Side-chain changes in a minibinder against a BolA family regulator

The target is a BolA family transcriptional regulator from Gammaproteobacteria.

Target sequence: METTDVISRIEQALSNGEGAVTDGTVVEVSGADCNFTTQVISTAFDGLRPVQRQQKVLSAFSDVLSDGRLHALSIEAFTPGEWEARSTSSLTQLS

Starting binder sequence: SEGARIGDEVVDFLKKVVPKKPMKKNEPSLRSLAAGAAEAGYAKKLKKALKAKDAEDVATTIINYADDNNVDHPKLFTFLVIILIIAEAKKNS

Co-folded model of the target and the binder:
């Protein structure tokens, strides 16, 4: 399975049903073949708990997980605000 | 150690459901989280789900515990959701 396929599926899962990626969505994928690590930044995660974010993204991979084309997908999901807060965490802690 | 026994039983059961590679990678964390869930009051739900051989219910119960206790373990959450997806797909195949 290719990284471009992983990126496309994540982008589709985070769209509002049009398949278009919203501004501010960033998808980083590393890994190969059937084991991938991703970092995803999107406003689509607003109001979602960590588990719900995992469910939202992984729902787009149900077929490849079922047939064994994908063995592992690690997802680190952030809103843009959370990601920026990590970048400034050395100064203050955000609640 | 009742929590530890339930954690072991969860791991042993889910080994039958998921591919070996992801299971091996996540087994220690899964065992620990499932044991924590059992000790935190989810033991009855976990035992019921294990008796029914309901992989979805096992994973959902552990996810609910993790969510209620603000457990921050993204890789383990991904693994649990993959279990849900695989269990659901087996019902359709």
């Amino acid at each position: 399975m290719e990284t471009t396929d992983v990126i496309s599926r994540i982008e589709q899962a985070l769209s509002n049903g049009e398949g278009a990626v919203t501004d501010g969505t960033v998808v980083e994928v590393s890994g190969a073949d059937c084991n991938f690590t991703t970092q995803v930044i999107s406003t689509a995660f607003d109001g979602l708990r960590p588990v719900q974010r995992q469910q939202k993204v992984l729902s787009a991979f149900s077929d490849v997980l079922s047939d064994g084309r994908l063995h592992a997908l690690s997802i680190e999901a952030f809103t843009p605000g959370e990601w920026e807060a990590r970048s400034t965490s050395s100064l203050t802690q955000l609640s | 150690s009742e929590g530890a026994r339930i954690g072991d039983e969860v791991v042993d059961f889910l080994k039958k459901v998921v591919p070996k590679k992801p299971m091996k990678k996540n087994e220690p964390s899964l065992r620990s989280l499932a044991a924590g869930a059992a000790e935190a009051g989810y033991a009855k739900k976990l035992k019921k789900a294990l008796k029914a051989k309901d992989a979805e219910d096992v994973a959902t119960t552990i996810i609910n515990y993790a969510d209620d206790n603000n457990v921050d373990h993204p890789k383990l959450f991904t693994f649990l959701v993959i279990i849900l997806i695989i269990a659901e797909a087996k019902k359709n195949s």

Every structure and every judgment about binding here comes from computation, not from experiment.

The first variant changes binder Asp67 to Trp, Lys75 to Ala and Val81 to Gln. In the starting design, Asp67 forms a salt bridge with target Arg49, Lys75 grazes target Ser74, and Val81 rests against target Gln54, Gln55 and Leu58. The combination is predicted to impair binding, so the start remains the parent, the best design so far on which each variant is built. The modelled complex is too uncertain to show new contacts, and the mutations cannot be judged separately.

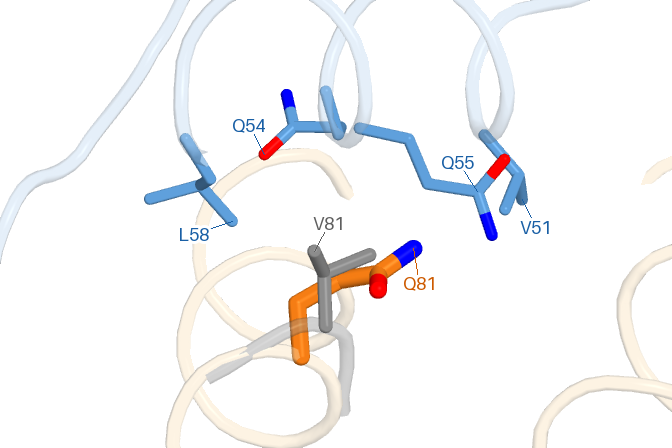
Binder Val81 to Gln near target Val51, Gln54, Gln55 and Leu58, with the old side chain gray, the new one orange and target residues blue. Throughout, dashed lines are the polar contacts of just the one model drawn; the description keeps to bonds found in a majority of the models.

Next comes Pro22 to Glu in binder helix 2, where the proline lies against target His71. Predicted binding stays about the same, and the parent is kept. The glutamate cannot be placed reliably, but the result suggests that the proline ring is not essential.

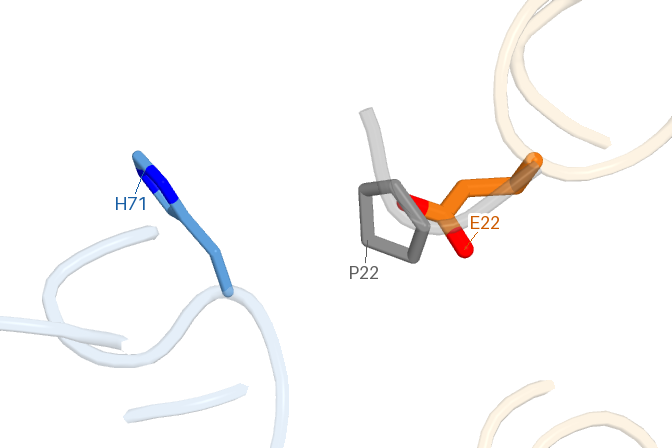
Binder Pro22 to Glu beside target His71.

Val81 to Gln is now made alone, replacing the helix 5 valine that meets target Gln54, Gln55 and Leu58. It is predicted to impair binding, and valine stays. No dependable arrangement emerges for the variant. A plausible reason is that a compact nonpolar group fits against this target helix, whereas a longer amide needs both room and hydrogen-bond partners.

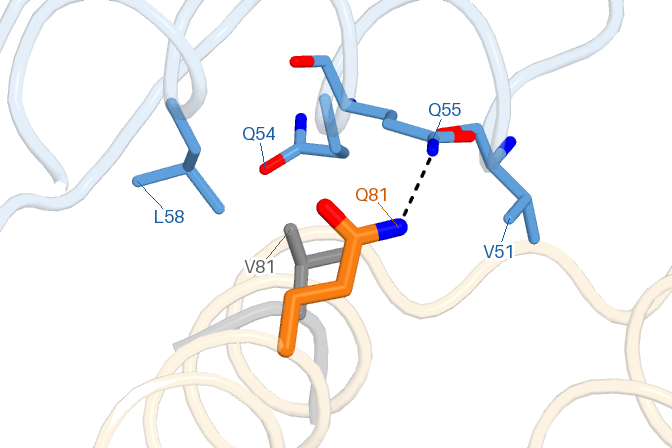
Binder Val81 to Gln among target Val51, Gln54, Gln55 and Leu58.

One turn earlier in the same binder helix, Thr78 to Lys replaces a residue that hydrogen bonds to target Gln54 and touches target Leu58. The prediction is impaired binding, and the mutation is dropped. Where the lysine would sit is uncertain, though its long, charged chain probably suits this spot less well than a short one bearing a hydroxyl.

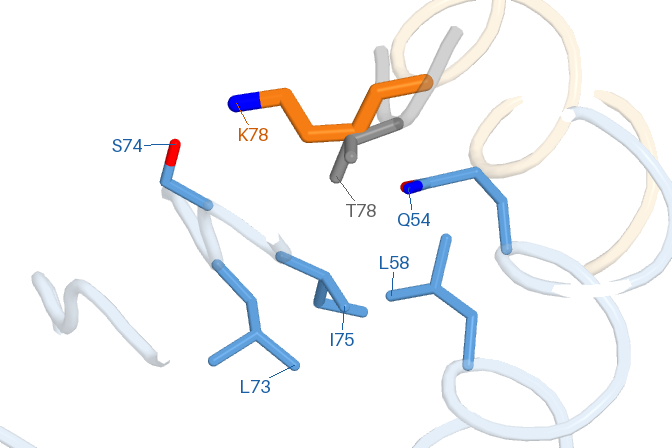
Binder Thr78 to Lys with target Gln54, Leu58, Leu73, Ser74 and Ile75.

In binder helix 4, Asp67 to Asn removes the charge that pairs with target Arg49 while keeping a similar shape. Binding is predicted to be essentially unchanged, so the parent stands. The new contacts cannot be read with confidence, but the salt bridge seems to contribute little.

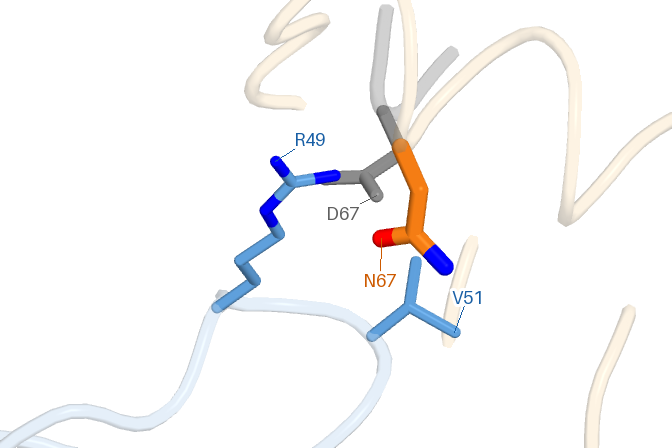
Binder Asp67 to Asn near target Arg49 and Val51.

Thr78 to Ser takes a methyl group from the binder residue that bonds to target Gln54 and leans on target Leu58. This is predicted to improve binding greatly, and the variant becomes the parent. Serine keeps the bond to Gln54, gives up Leu58, touches target Ser74 and adds a hydrogen bond to the backbone of target Ile75. Binder Pro22 and Ile82 also reach target Ala72. Losing the methyl probably lets the hydroxyl approach the target strand, where backbone groups offer well-positioned polar partners.

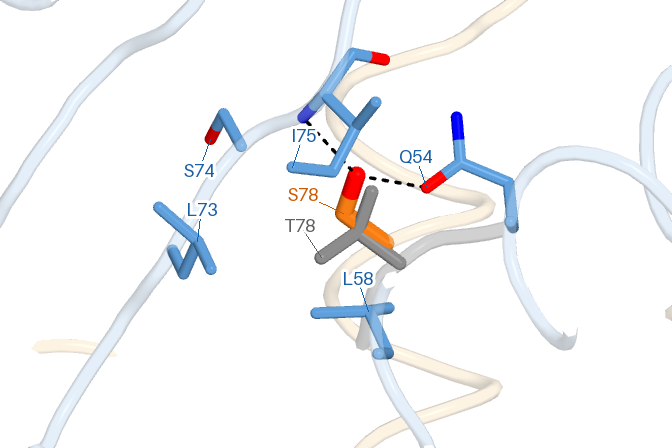
Binder Thr78 to Ser with target Gln54, Leu58, Leu73, Ser74 and Ile75.

The next variant combines binder Pro22 to Glu, Asp67 to Asn and Phe77 to Leu. In the parent, the proline touches target His71 and Ala72, the aspartate pairs with target Arg49, and the phenylalanine, in helix 5, covers target Pro50, Val51 and Gln54. A large improvement in binding is predicted, and all three mutations are carried forward.

Leu77 keeps the partners of the phenylalanine, Asn67 makes a backbone hydrogen bond with target Arg49 and touches target Val51, and Glu22 only skims the target. Binder Asp72 gains target Pro50, while binder Ile63, Ser78 and Ile82 lose their packing with target Val51, Ser74 and Ala72, respectively. Leucine may fit the patch better than a bulky ring. However, it is not tested alone, and the other two mutations were neutral only in an earlier parent, so the credit belongs to the set.

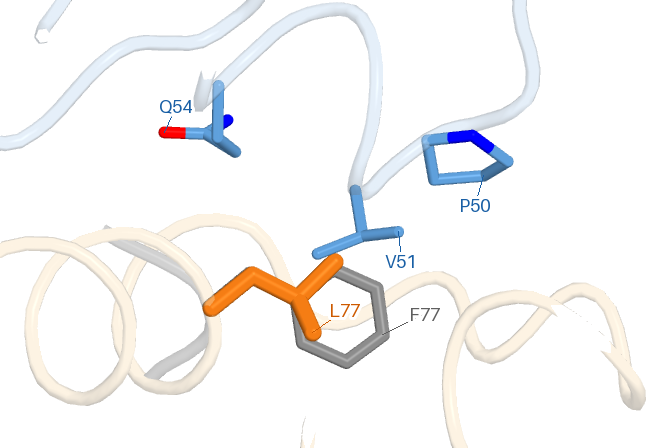
Binder Phe77 to Leu against target Pro50, Val51 and Gln54.

Pro74 to Gln alters a residue early in binder helix 5 that lightly brushes target Gln54, Ile75 and Glu76. Predicted binding hardly moves, and proline is retained. The glutamine hydrogen bonds to target Gln54 and the backbone of target Ala77, and lies against Glu76. These bonds may only repay the cost of taking a flexible amide away from water.

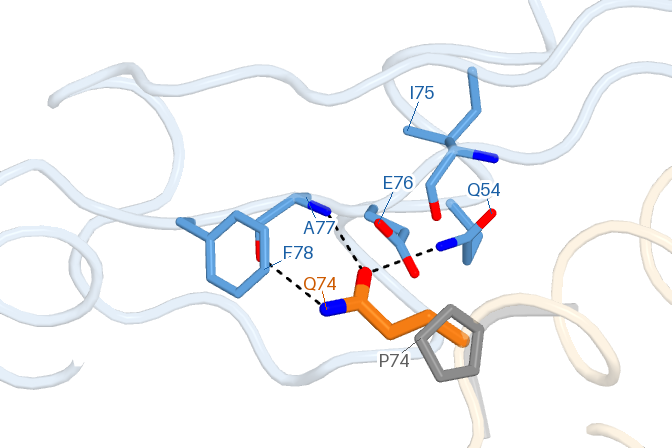
Binder Pro74 to Gln near target Gln54, Ile75, Glu76, Ala77 and Phe78.

Asp68 to Asn neutralizes a residue of binder helix 4 in marginal contact with target Arg49. It is predicted to leave binding much as it was and is not adopted. The asparagine is just as peripheral, which suggests that charge here matters little.

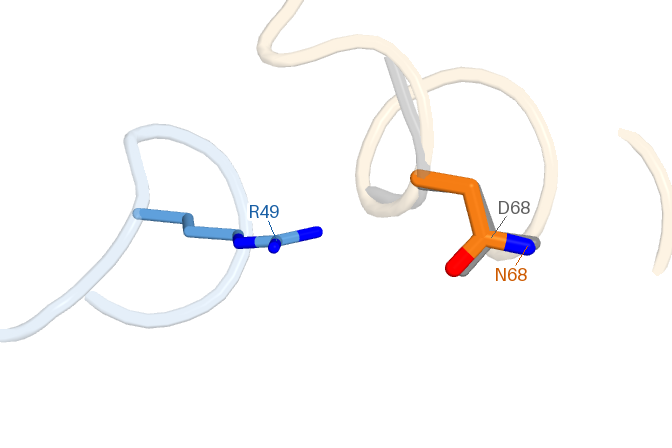
Binder Asp68 to Asn beside target Arg49.

Ile82 to Tyr puts an aromatic ring where binder helix 5 meets target Leu58 and Leu65. The variant is level with the parent in predicted binding, so isoleucine stays. Tyrosine holds Leu65 but loses Leu58, while binder Ile63 regains target Val51. The position appears to tolerate a larger side chain without profiting from it.

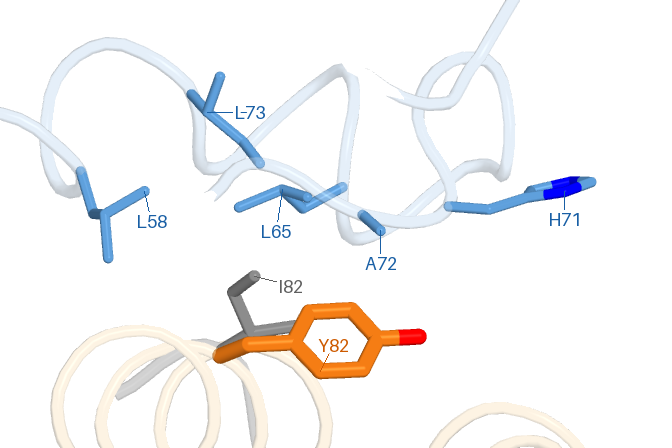
Binder Ile82 to Tyr with target Leu58, Leu65, His71, Ala72 and Leu73.

Binder Glu22 to Ser, Ser78 to Asp and Ile86 to Leu are made together. Glu22 skims target Asn35, His71 and Ala72, and Ile86 just reaches target Leu65. Ser78 hydrogen bonds to target Gln54 and to the backbone of target Leu73 and Ile75. The set is predicted to impair binding severely and is discarded. Ser22 has no lasting contact, Leu86 remains marginal, and Asp78 keeps only the bond to Ile75. A partly buried carboxylate, unable to donate a hydrogen bond as serine does, is a plausible cause, although this variant does not isolate it.

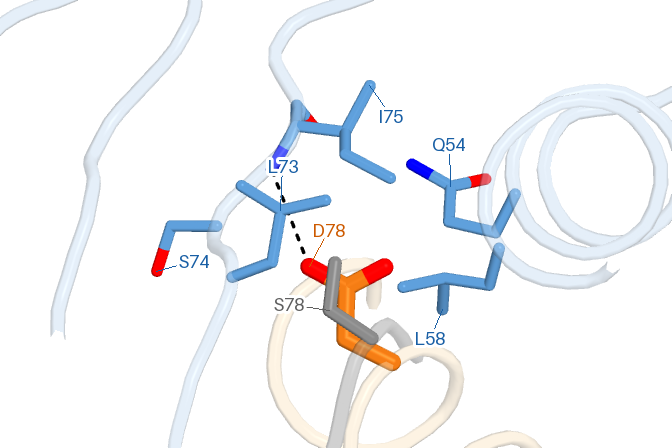
Binder Ser78 to Asp with target Gln54, Leu58, Leu73, Ser74 and Ile75.

Asn67 to Asp returns the original charge to a binder residue that now has a backbone hydrogen bond with target Arg49 and touches target Val51. No real change in binding is predicted, and the parent keeps asparagine. Aspartate restores the salt bridge and still meets Val51. The exchange is thus neutral in both directions, perhaps because water competes well for an exposed ion pair.

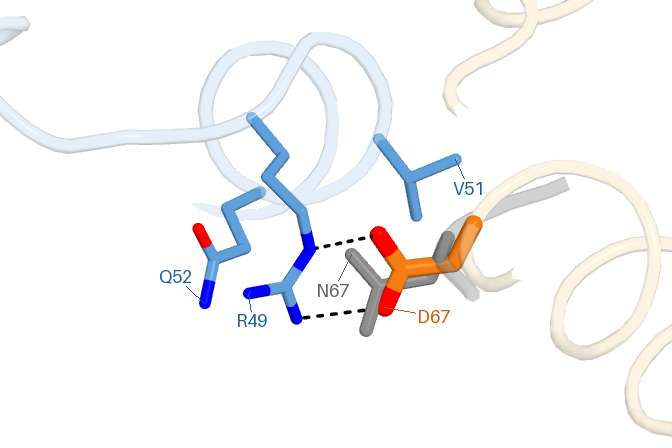
Binder Asn67 to Asp near target Arg49, Val51 and Gln52.

Arg5 to Lys changes a residue in binder helix 1 that has no persistent contact with the target. Predicted binding is about equal, and arginine stays. Lysine is likewise out of contact, as expected for a conservative swap away from the interface, though binder Ile86 now settles against target Leu65.

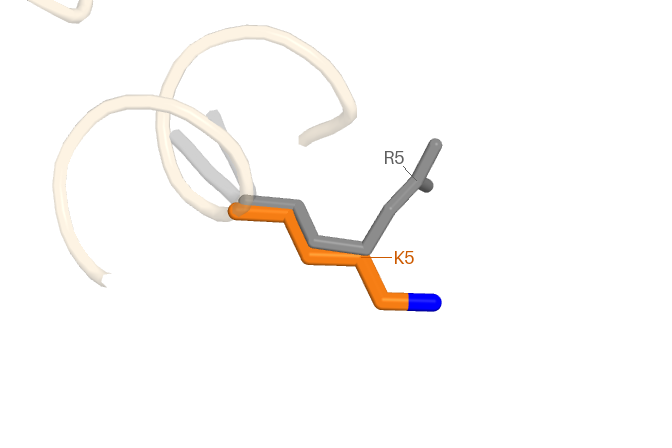
Binder Arg5 to Lys, with no target residue near enough to draw.

Another variant joins binder Glu22 to Ile, Asn67 to Met and Ile82 to Ala. On the target, the glutamate grazes Asn35, His71 and Ala72, the asparagine engages Arg49 and Val51, and the isoleucine lies on Leu58 and Leu65. Together the mutations are predicted to impair binding, and none is kept.

Ile22 reaches target Leu65 and His71, Met67 touches target Pro50 and Val51 without the hydrogen bond, and Ala82 retains only Leu65. Binder Pro19, Lys21 and Ile63 gain contacts, but binder Asp72 loses Pro50 and binder Ile85 loses Leu65. Thinner packing along helix 5 may outweigh the gains, though any of the mutations could be responsible.

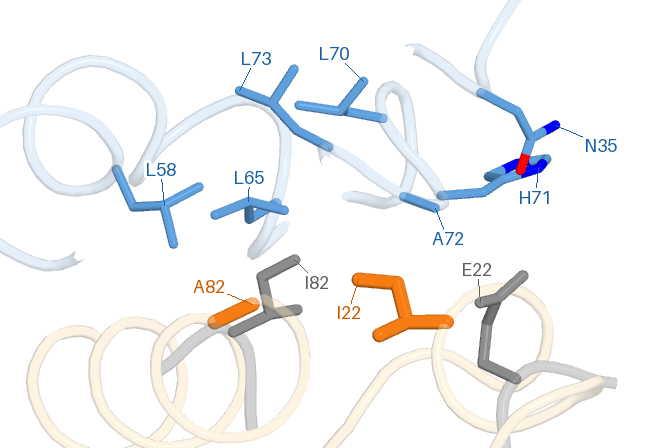
Binder Ile82 to Ala and Glu22 to Ile with target Asn35, Leu58, Leu65, His71, Ala72 and Leu73.

Glu22 to Gln removes the charge from the binder side chain hovering near target Asn35, His71 and Ala72. The predicted effect on binding is negligible, and glutamate remains. Glutamine rests more fully on His71, but neither that contact nor the charge appears decisive.

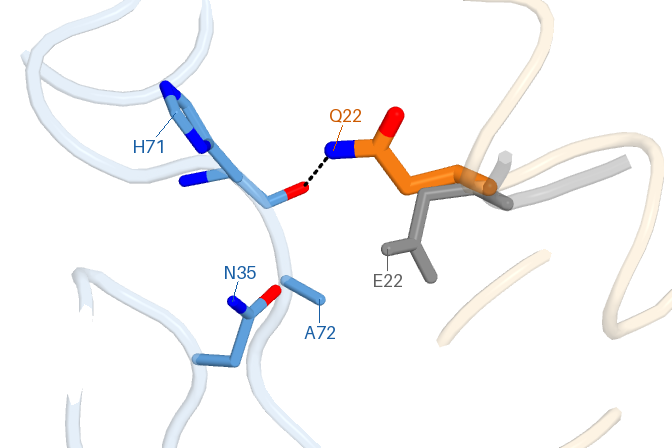
Binder Glu22 to Gln near target Asn35, His71 and Ala72.

Leu84 to Lys places a charge on binder helix 5, at a position with no regular target partner. It is predicted to improve binding, and this variant becomes the parent. The lysine also stays clear of the target, but binder Ile63, Ile82 and Ile86 gain packing with target Val51, Leu73 and Leu65, respectively. Direct contact does not explain the gain; a small adjustment in how the helices sit is one possibility.

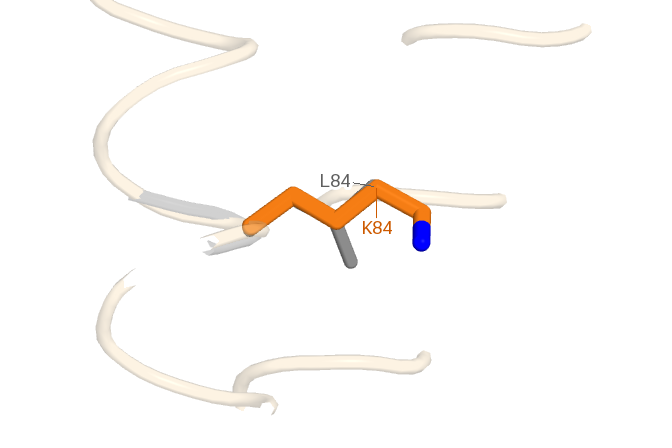
Binder Leu84 to Lys, with no target residue close enough to show.

Leu77 to Met changes the binder residue seated on target Pro50, Val51 and Gln54. Binding is predicted to be impaired, so leucine is retained. Methionine keeps Val51 and Gln54 but loses Pro50. Being nonpolar seems insufficient here, and branched leucine probably covers the patch better than a slender, flexible chain.

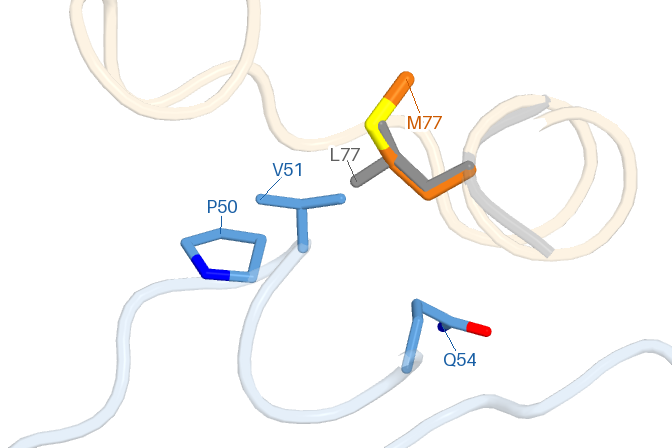
Binder Leu77 to Met against target Pro50, Val51 and Gln54.

Binder Glu22 to Ile, Leu77 to Ser and Ser78 to Leu come as a group. In this parent, Glu22 touches target Ala72, Leu77 covers target Pro50, Val51 and Gln54, and Ser78 bonds to Gln54 and the backbone of target Ile75. The variant is predicted to impair binding greatly and is set aside.

The binder shifts on the target. Ile22 meets target His71, Ser77 touches target Leu58 and makes backbone-mediated hydrogen bonds with target Gln54 and Leu73, and Leu78 merely brushes Ala72. Binder Asn67, Ile82 and Ile85 all lose some packing. Reversing the nonpolar and polar neighbours probably mismatches both with their original sites, though the individual effects cannot be separated.

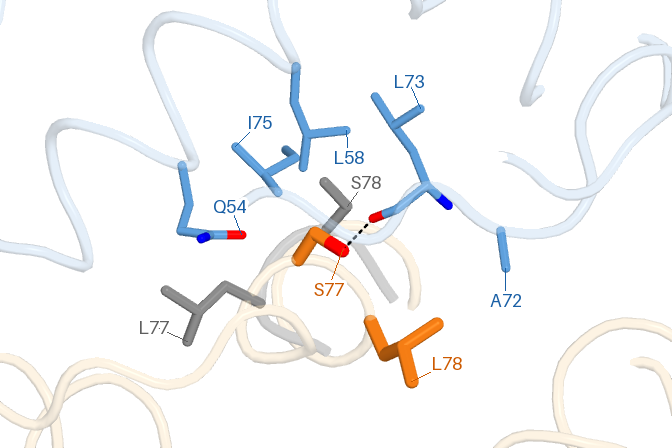
Binder Ser78 to Leu and Leu77 to Ser, with the old binder overlaid on the new placement, near target Gln54, Leu58, Ala72, Leu73 and Ile75.

Glu22 to Phe introduces a ring at the binder position touching target Ala72. The mutation is predicted to impair binding, and the parent is unchanged. Phenylalanine lies on target His71 instead. Proline and glutamine touch His71 without penalty, so the ring's bulk is a likelier cause than the change of partner.

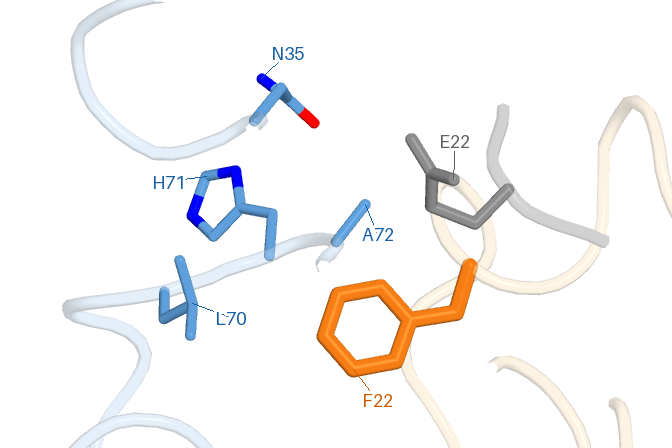
Binder Glu22 to Phe near target Asn35, Leu70, His71 and Ala72.

The best design overall carries Pro22 to Glu, Asp67 to Asn, Phe77 to Leu, Thr78 to Ser and Leu84 to Lys. It is predicted to bind far better than the start, and its interface is modelled with confidence.

Final binder sequence: SEGARIGDEVVDFLKKVVPKKEMKKNEPSLRSLAAGAAEAGYAKKLKKALKAKDAEDVATTIINYANDNNVDHPKLLSFLVIIKIIAEAKKNS

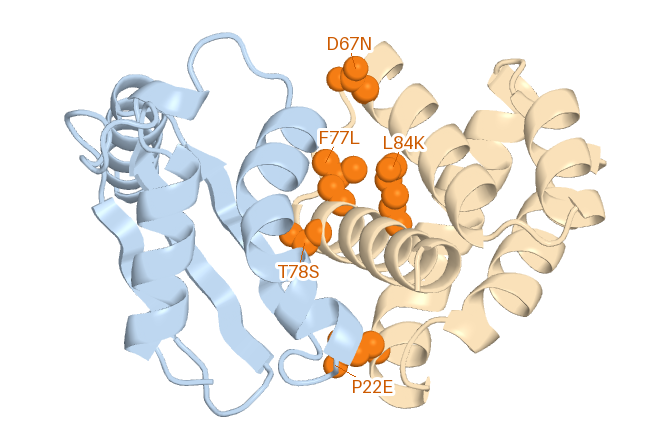
The whole final complex, with the target pale blue, the binder pale orange and side chains that differ from the start as orange spheres.

The predictions favor an interface carried by binder helix 5, with branched nonpolar side chains facing the target's helical surface. Leu77 covers target Pro50, Val51 and Gln54, Val81 fits against target Gln54, Gln55 and Leu58, and Ile82, Ile85 and Ile86 extend the packing over the region of target Leu58 and Leu65. Among them, position 78 is best served by serine, whose small hydroxyl links target Gln54 to the backbone of target Ile75. Lysine is preferred to leucine at binder position 84, apparently for indirect reasons.

Binder Ile63, Asn67 and Asp72 give support around target Arg49, Pro50 and Val51, and position 67 accepts asparagine or aspartate. Binder position 22 tolerates proline, glutamate or glutamine. The predictions argue against phenylalanine at 22, methionine at 77, lysine or threonine at 78 and glutamine at 81. With less certainty, since they appear only in combinations, they also disfavor serine at 77, aspartate or leucine at 78 and alanine at 82. Extra hydrogen bonds or a salt bridge at the rim bring no clear gain in predicted binding, which appears to depend more on close fit at the centre.